Client: The target is 5'-methylthioadenosine/S-adenosylhomocysteine nucleosidase (mtnN) from Buchnera aphidicola subsp. Baizongia pistaciae: MKKEIKKNYRIGIIAALQQEVQILFNKLKNYKINKISNITFYIGNIHNIHVVLAKSGVGKVFSGITCALLLQKYKVKFIINIGSAGSLNKNLKPGSIIIPTNVCYHDVNLTAFGYSIGQIKNCPKTFLSNTLMLKLTEKYLFENKIKYQKKLMISGDIFIDTCEKKSLLKKRFPKAIAVDMEAAAIAHVCYQFNIPILIIKSISDSSDINAADNFKYFINLASKNSSLVTINVLQTLFKNTKNILFDNNNRC

The starting binder is a nanobody, numbered sequentially along its chain: EVQLLESGGGEVQPGGSLRLSCAASGFTFSSYYMSWYRQAPGKQREWVSTITSGGSTNYAESVKGRFTISRDNAKNTLYLQMSSLRAEDTAVYYCATHYDLSSGEYYLFDYWGQGTLVTVKP

Computed backbone of the complex, before any changes:
Amino acid sequence: MKKEIKKNYRIGIIAALQQEVQILFNKLKNYKINKISNITFYIGNIHNIHVVLAKSGVGKVFSGITCALLLQKYKVKFIINIGSAGSLNKNLKPGSIIIPTNVCYHDVNLTAFGYSIGQIKNCPKTFLSNTLMLKLTEKYLFENKIKYQKKLMISGDIFIDTCEKKSLLKKRFPKAIAVDMEAAAIAHVCYQFNIPILIIKSISDSSDINAADNFKYFINLASKNSSLVTINVLQTLFKNTKNILFDNNNRC
Amino acid sequence: EVQLLESGGGEVQPGGSLRLSCAASGFTFSSYYMSWYRQAPGKQREWVSTITSGGSTNYAESVKGRFTISRDNAKNTLYLQMSSLRAEDTAVYYCATHYDLSSGEYYLFDYWGQGTLVTVKP
């Protein structure tokens, strides 16, 4: 039982773009490639952990479908969403590390029916990142003197590239420090299936008139930073698998 | 200790030129993306230009074609050549670093210089 949990412990890693998955793909050992529709899955090992790496495509629908396939077809036990994000906080430069405590949609408005802005019917106001995975990530970051931010991140099917759009989001979501197009959808799927999620992002732009150009130039830096944090979290998780096996069958 | 020291600011007439320098020390300069930012009186700090560790450059639309960013890795110095200056370019200019976890240096380079004032006379 305990050894089987260790052998069957699969982690799903999702990013939208090739640049965001490439470094992790280069680290995969003994991998297989499987395509379902336009979604590519790379099944292999990083640091002796079974990993299914997926390039989902951009936006809520692509990332939601990809996450559901990871959970149901590949039976992953944890989801890590990685990649880039736009900053909503003037203190976050490109390359900065974000590990959101919670996420919600910014393009959902059911307030006419008594829900909070960004809240889907029959869902919590925000979707939470897993507390144990956050603690493991924070330990790694602290021990390596890596600064990071934890707060709300928001997601929607809009690339934020004007002062007007950015100001509206900051007004509606004053606690949000970053914005992307995938994380809330992935977290929403994880919520429905009771699967823990960790979100690791790095800033690629400031969600302003220069956002598209900054994205082009910083996507490789942001992808590198989010991937390197992820690789080291996987190594930390591998070390802590011994403790999990002693304490409990399949809990994080 | 990490230091970023800007110099080269001053007063200039519209259409004039200035060259800003940023002397860097306390880290492996050649391994990092470097940027210029500016802050006009009463306004938020805004991005001006970036040069990657590999030398690729990018510019804000407001300065494209007029400003040139460069670096001299042997001298640990970042430069901004400003030409065709306009009144709206009046600001304090800041040199800044960006995090890069692959550099082998794990402490945060969330540093700004003290800034150098550029005044374009009306």

Where does it sit?

Consultant: Its CDR3 spans the target's loop residues Lys93, Pro94 and Ile146 and a helical surface bearing Leu221, Lys224 and Asn225. CDR1 and CDR2 cover the target's Tyr217 and Phe218 between them. All structures and binding effects here are computed estimates, untested by experiment.

Client: Does D100R+L108D in CDR3 weaken binding?

Consultant: Yes, predicted binding falls sharply. Binder Asp100 originally lies against target Leu221 and forms a salt bridge with Lys224, while binder Leu108 has no steady partner. The candidate cannot be placed reliably, but arginine facing that lysine plausibly turns attraction into repulsion. The starting sequence remains the working design.

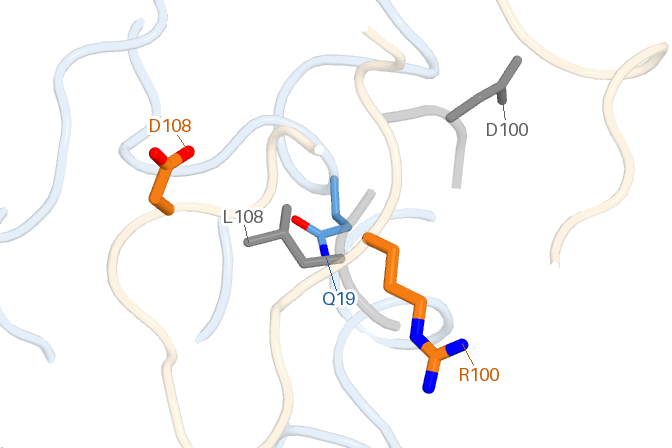
D100R+L108D near target Gln19, with the old binder overlaid on the new pose, old side chains gray, new ones orange and target residues blue. Dashes in these pictures mark polar contacts in a single prediction; only those that persist from model to model count as bonds in the text.

Client: Does H98F+Y106T leave affinity intact?

Consultant: No, predicted affinity drops steeply, so both replacements are discarded. Binder His98 touches target Lys93, Pro94 and Phe218 and hydrogen-bonds to Pro94's backbone; binder Tyr106 rests on target Asn144 and Ile146. Phenylalanine's side chain cannot make that bond, which may matter, but with two replacements and no dependable pose, the cause is uncertain.

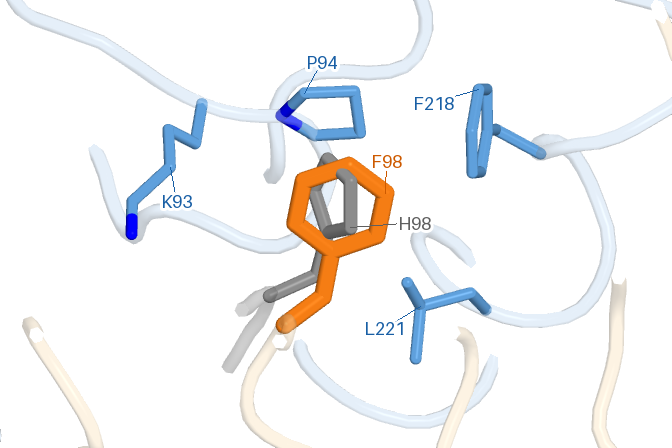
H98F with target Lys93, Pro94, Phe218 and Leu221.

Client: Were the binder to carry T50V+L108D, how would it fare?

Consultant: Far better, by prediction, and this becomes the working design. In CDR2, Val50 keeps threonine's contact with target Phe218, offering the ring a wholly nonpolar neighbor. Binder Asp108 gains a salt bridge to target Lys147. Target Lys93 loses its salt bridge with binder Asp110 but gains a backbone hydrogen bond with Phe109. Neither replacement earns sole credit, though L108D's presence here points to D100R as the earlier problem.

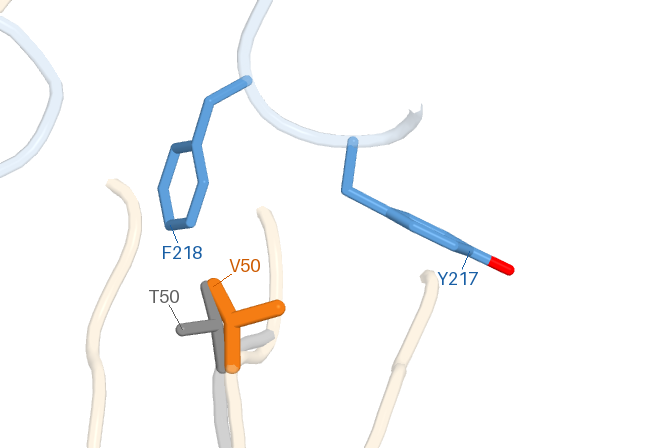
T50V with target Tyr217 and Phe218.

Client: Does T52S+T97S+Y106V weaken binding?

Consultant: No, it strengthens predicted binding, and all three carry forward. Binder Ser52 gains a backbone hydrogen bond to target Tyr217, where threonine had no steady contact. Binder Ser56 gains one too, and Tyr33 now touches that ring. Binder Ser97 retains the backbone bond to target Lys93, which also meets binder Tyr37. Position 106 trades target Asn144 and Ile146 for Lys145. A closer fit around Tyr217 may explain the gain, but no replacement is isolated.

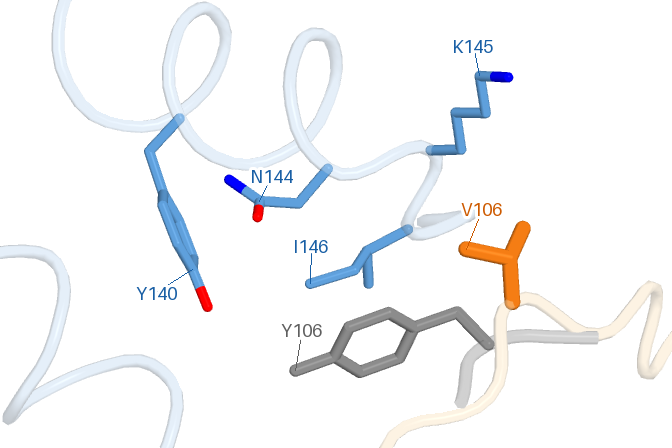
Y106V with target Tyr140, Asn144, Lys145 and Ile146.

Client: Does S52Y+S97T+V106Y leave affinity intact?

Consultant: No, modelled affinity falls a long way, with no trustworthy pose, so the working design stands. Two replacements restore residues accommodated earlier, which casts suspicion on binder Tyr52. Its ring may be too bulky where serine lets the backbone bond to target Tyr217.

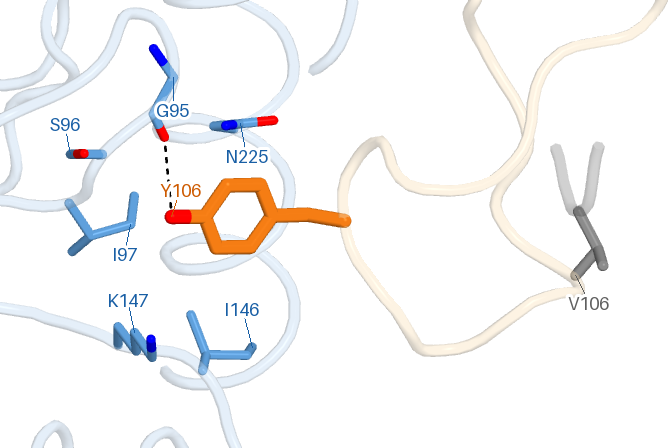
V106Y, with the old binder overlaid on the new pose, near target Ile97, Ile146, Lys147 and Asn225.

Client: How would a candidate with F109M fare?

Consultant: Its expected binding is on par with the working design's, so Phe109 stays. Methionine loses the ring's contact with target Ser96 but keeps the backbone hydrogen bond to Lys93, suggesting that the ring is dispensable.

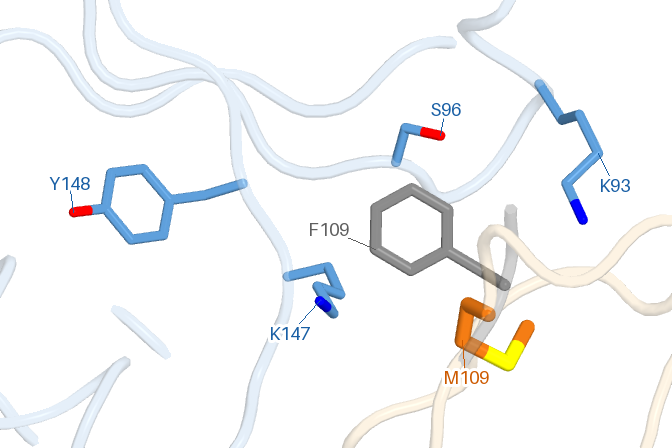
F109M with target Lys93, Ser96, Lys147 and Tyr148.

Client: Does S56M in CDR2 weaken binding?

Consultant: No, predicted binding looks unaffected, and the replacement is not kept. Methionine preserves the backbone bond to target Tyr217 and adds packing against it. However, binder Ser102 loses its contacts with target Lys224, and binder Tyr37 leaves target Lys93, perhaps cancelling any benefit.

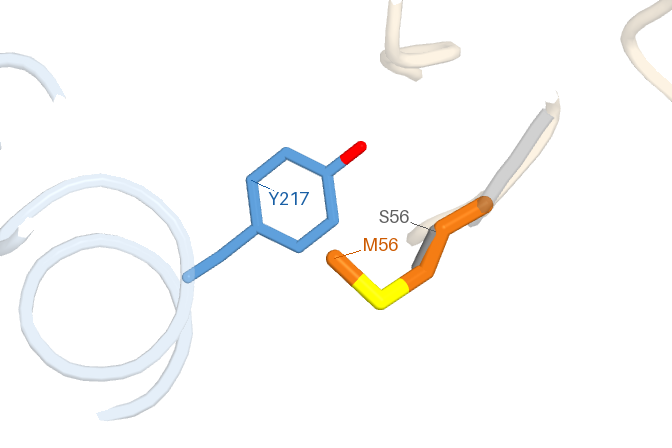
S56M with target Tyr217.

Client: Does S56N+A96T leave affinity intact?

Consultant: Yes, computed affinity is about the same, and the working design is unchanged. Binder Asn56 keeps the backbone bond to target Tyr217. At the base of CDR3, Thr96 adds a hydrogen bond to target Lys93, which alanine only touches. Packing shifts elsewhere, and binder Ser102 loses its hydrogen bond to target Lys224, possibly an even trade.

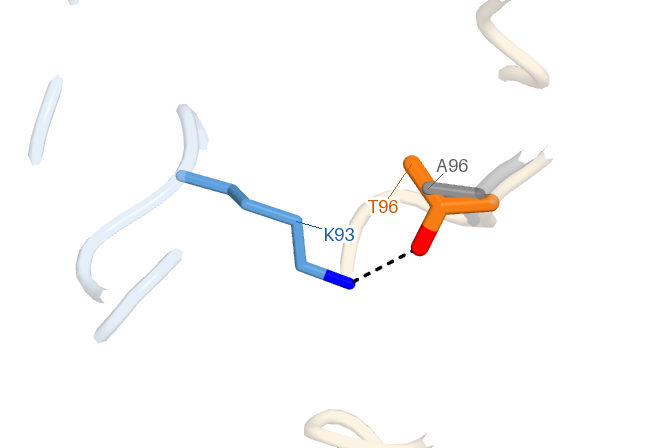
A96T with target Lys93.

Client: Were it S56T+A96T instead, how would it fare?

Consultant: Slightly better in the prediction, making it the working design. Binder Thr56 holds the same backbone bond to target Tyr217. Thr96 hydrogen-bonds to target Lys93, which loses contact with binder Tyr37 and Trp112. Only position 56 differs from the previous candidate, so threonine seems mildly preferable to asparagine there, though the contacts don't show why.

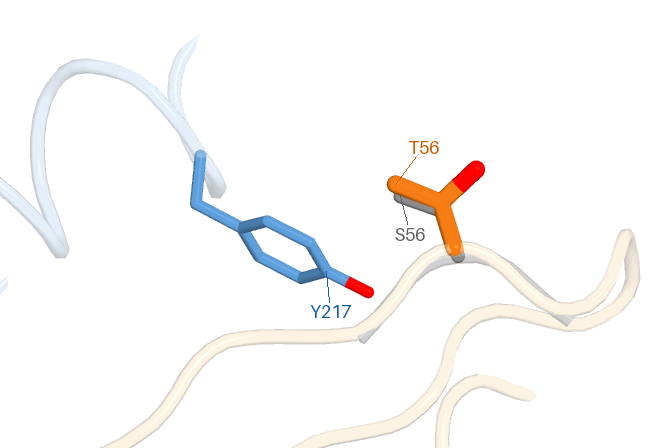
S56T with target Tyr217.

Client: Does S103T+F109Y weaken binding?

Consultant: No, modelled binding holds level, and neither is adopted. Binder position 103 has no steady partner either way, and Tyr109 keeps the backbone bond to target Lys93. A new contact between framework Gln44 and target Lys90 brings no evident gain.

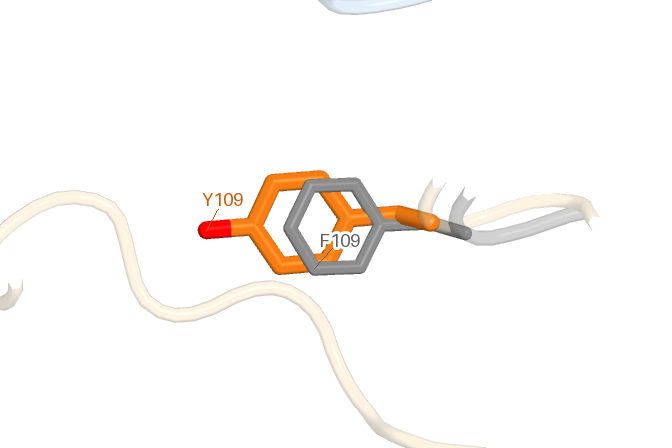
F109Y, with no target residue close enough to draw.

Client: Does L101I leave affinity intact?

Consultant: Yes, predicted affinity is intact but no higher, so Leu101 stays. Both isomers nestle against target Ile146, Asn225, Leu228 and Val229 and make a backbone hydrogen bond to Asn225. This largely hydrophobic patch appears to accept either shape, despite some contact shifts elsewhere.

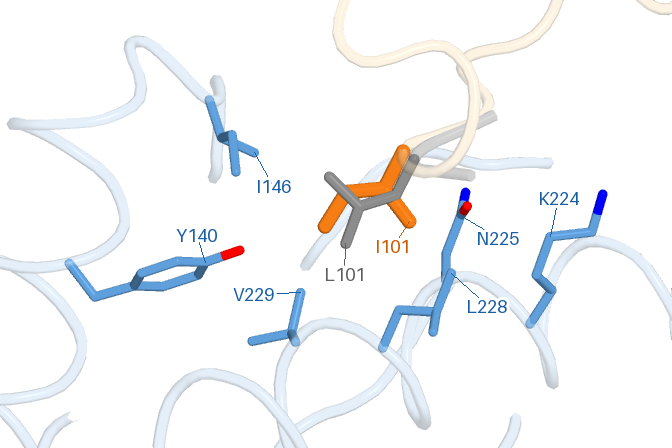
L101I with target Ile146, Asn225, Leu228 and Val229.

Client: How would the binder fare with T56S+E105D+F109Y?

Consultant: It is predicted to bind slightly worse, so it is set aside. Binder Ser56 keeps the backbone bond to target Tyr217, and neither acid at 105 has a steady partner. Binder Tyr109 loses the backbone bond to target Lys93 and only grazes Lys147, while binder Leu101 loses packing against target Asn225. Those losses may explain the dip.

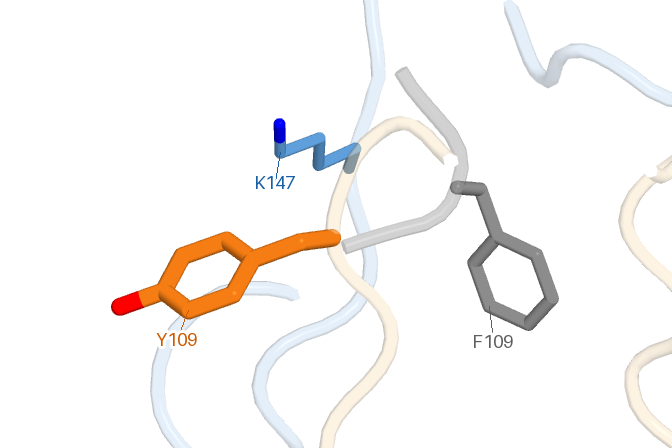
F109Y with target Lys147.

Client: Does T56S+T96A+F109Y weaken binding?

Consultant: No, computed binding looks unaffected, and the working design stands. Binder Ser56 still bonds to target Tyr217. Ala96 merely touches target Lys93, giving up threonine's hydrogen bond, but binder Asp110 regains its salt bridge there. Binder Tyr109 keeps its Lys93 bond, lies against target Lys147 and hydrogen-bonds to that residue's backbone. The gains may offset the loss.

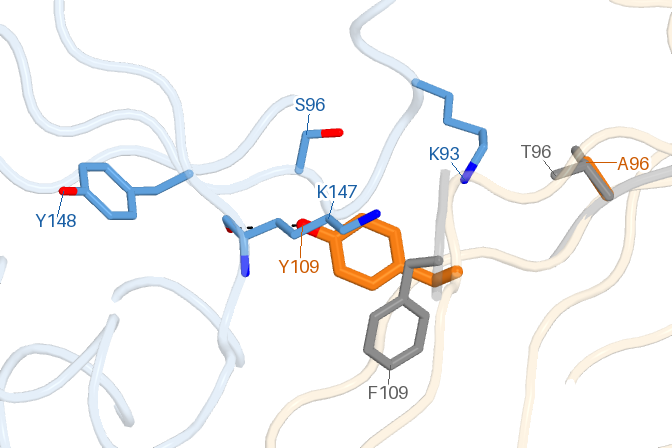
T96A+F109Y with target Lys93, Ser96, Lys147 and Tyr148.

Client: Does T56S+S103T+F109Y leave affinity intact?

Consultant: Yes, expected affinity is much the same, and nothing carries forward. The backbone bonds to target Tyr217 and Lys93 persist, binder Thr103 finds no steady partner, and binder Gln44 again meets target Lys90. T56S+F109Y is thus tolerated in two candidates, hinting that E105D contributes to the earlier dip, though no direct contact explains it.

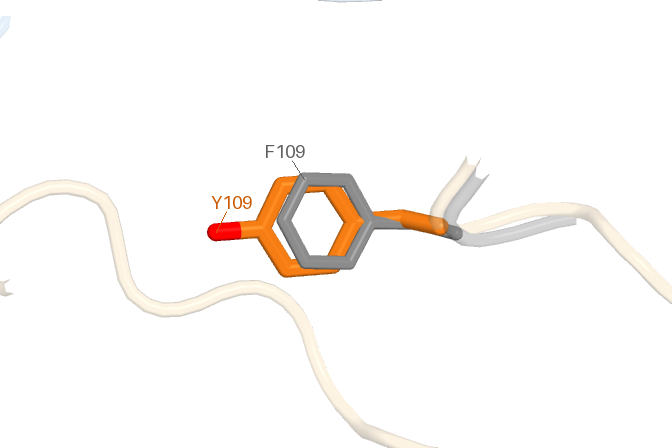
F109Y, with no target residue within drawing range.

Client: Which design is best overall?

Consultant: The one carrying T50V+T52S+S56T+A96T+T97S+Y106V+L108D, predicted to bind far better than the start, with a confidently modelled interface: EVQLLESGGGEVQPGGSLRLSCAASGFTFSSYYMSWYRQAPGKQREWVSVISSGGTTNYAESVKGRFTISRDNAKNTLYLQMSSLRAEDTAVYYCTSHYDLSSGEVYDFDYWGQGTLVTVKP

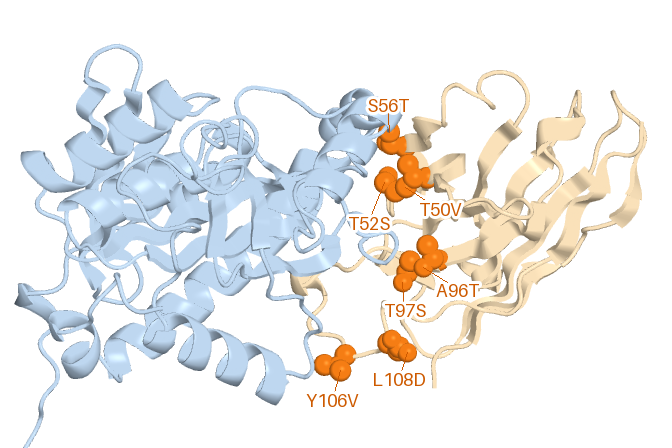
The whole final complex, with the target pale blue, the binder pale orange and side chains that differ from the start as orange spheres.

Client: What does this target want from a binder?

Consultant: The predictions favor nonpolar cover on two patches: binder Tyr33 and Val50 over target Tyr217 and Phe218, and leucine or isoleucine at binder 101 against target Ile146, Leu228 and Val229. They favor acids facing lysines, with binder Asp100 at target Lys224 and binder Asp108 at target Lys147.

Hydrogen bonds, mostly through backbone, complete the interface: binder Ser52 and Thr56 to target Tyr217; binder Thr96, Ser97 and Phe109 to target Lys93; binder His98 to target Pro94; and binder Tyr99 and Leu101 to target Asn225. Binder positions 56, 103 and 109 tolerate some variety.

The predictions argue against a positive charge at binder 100, a bulky ring at 52, and replacing His98 with phenylalanine alongside Y106T, though each warning is inferred from replacements made in combination.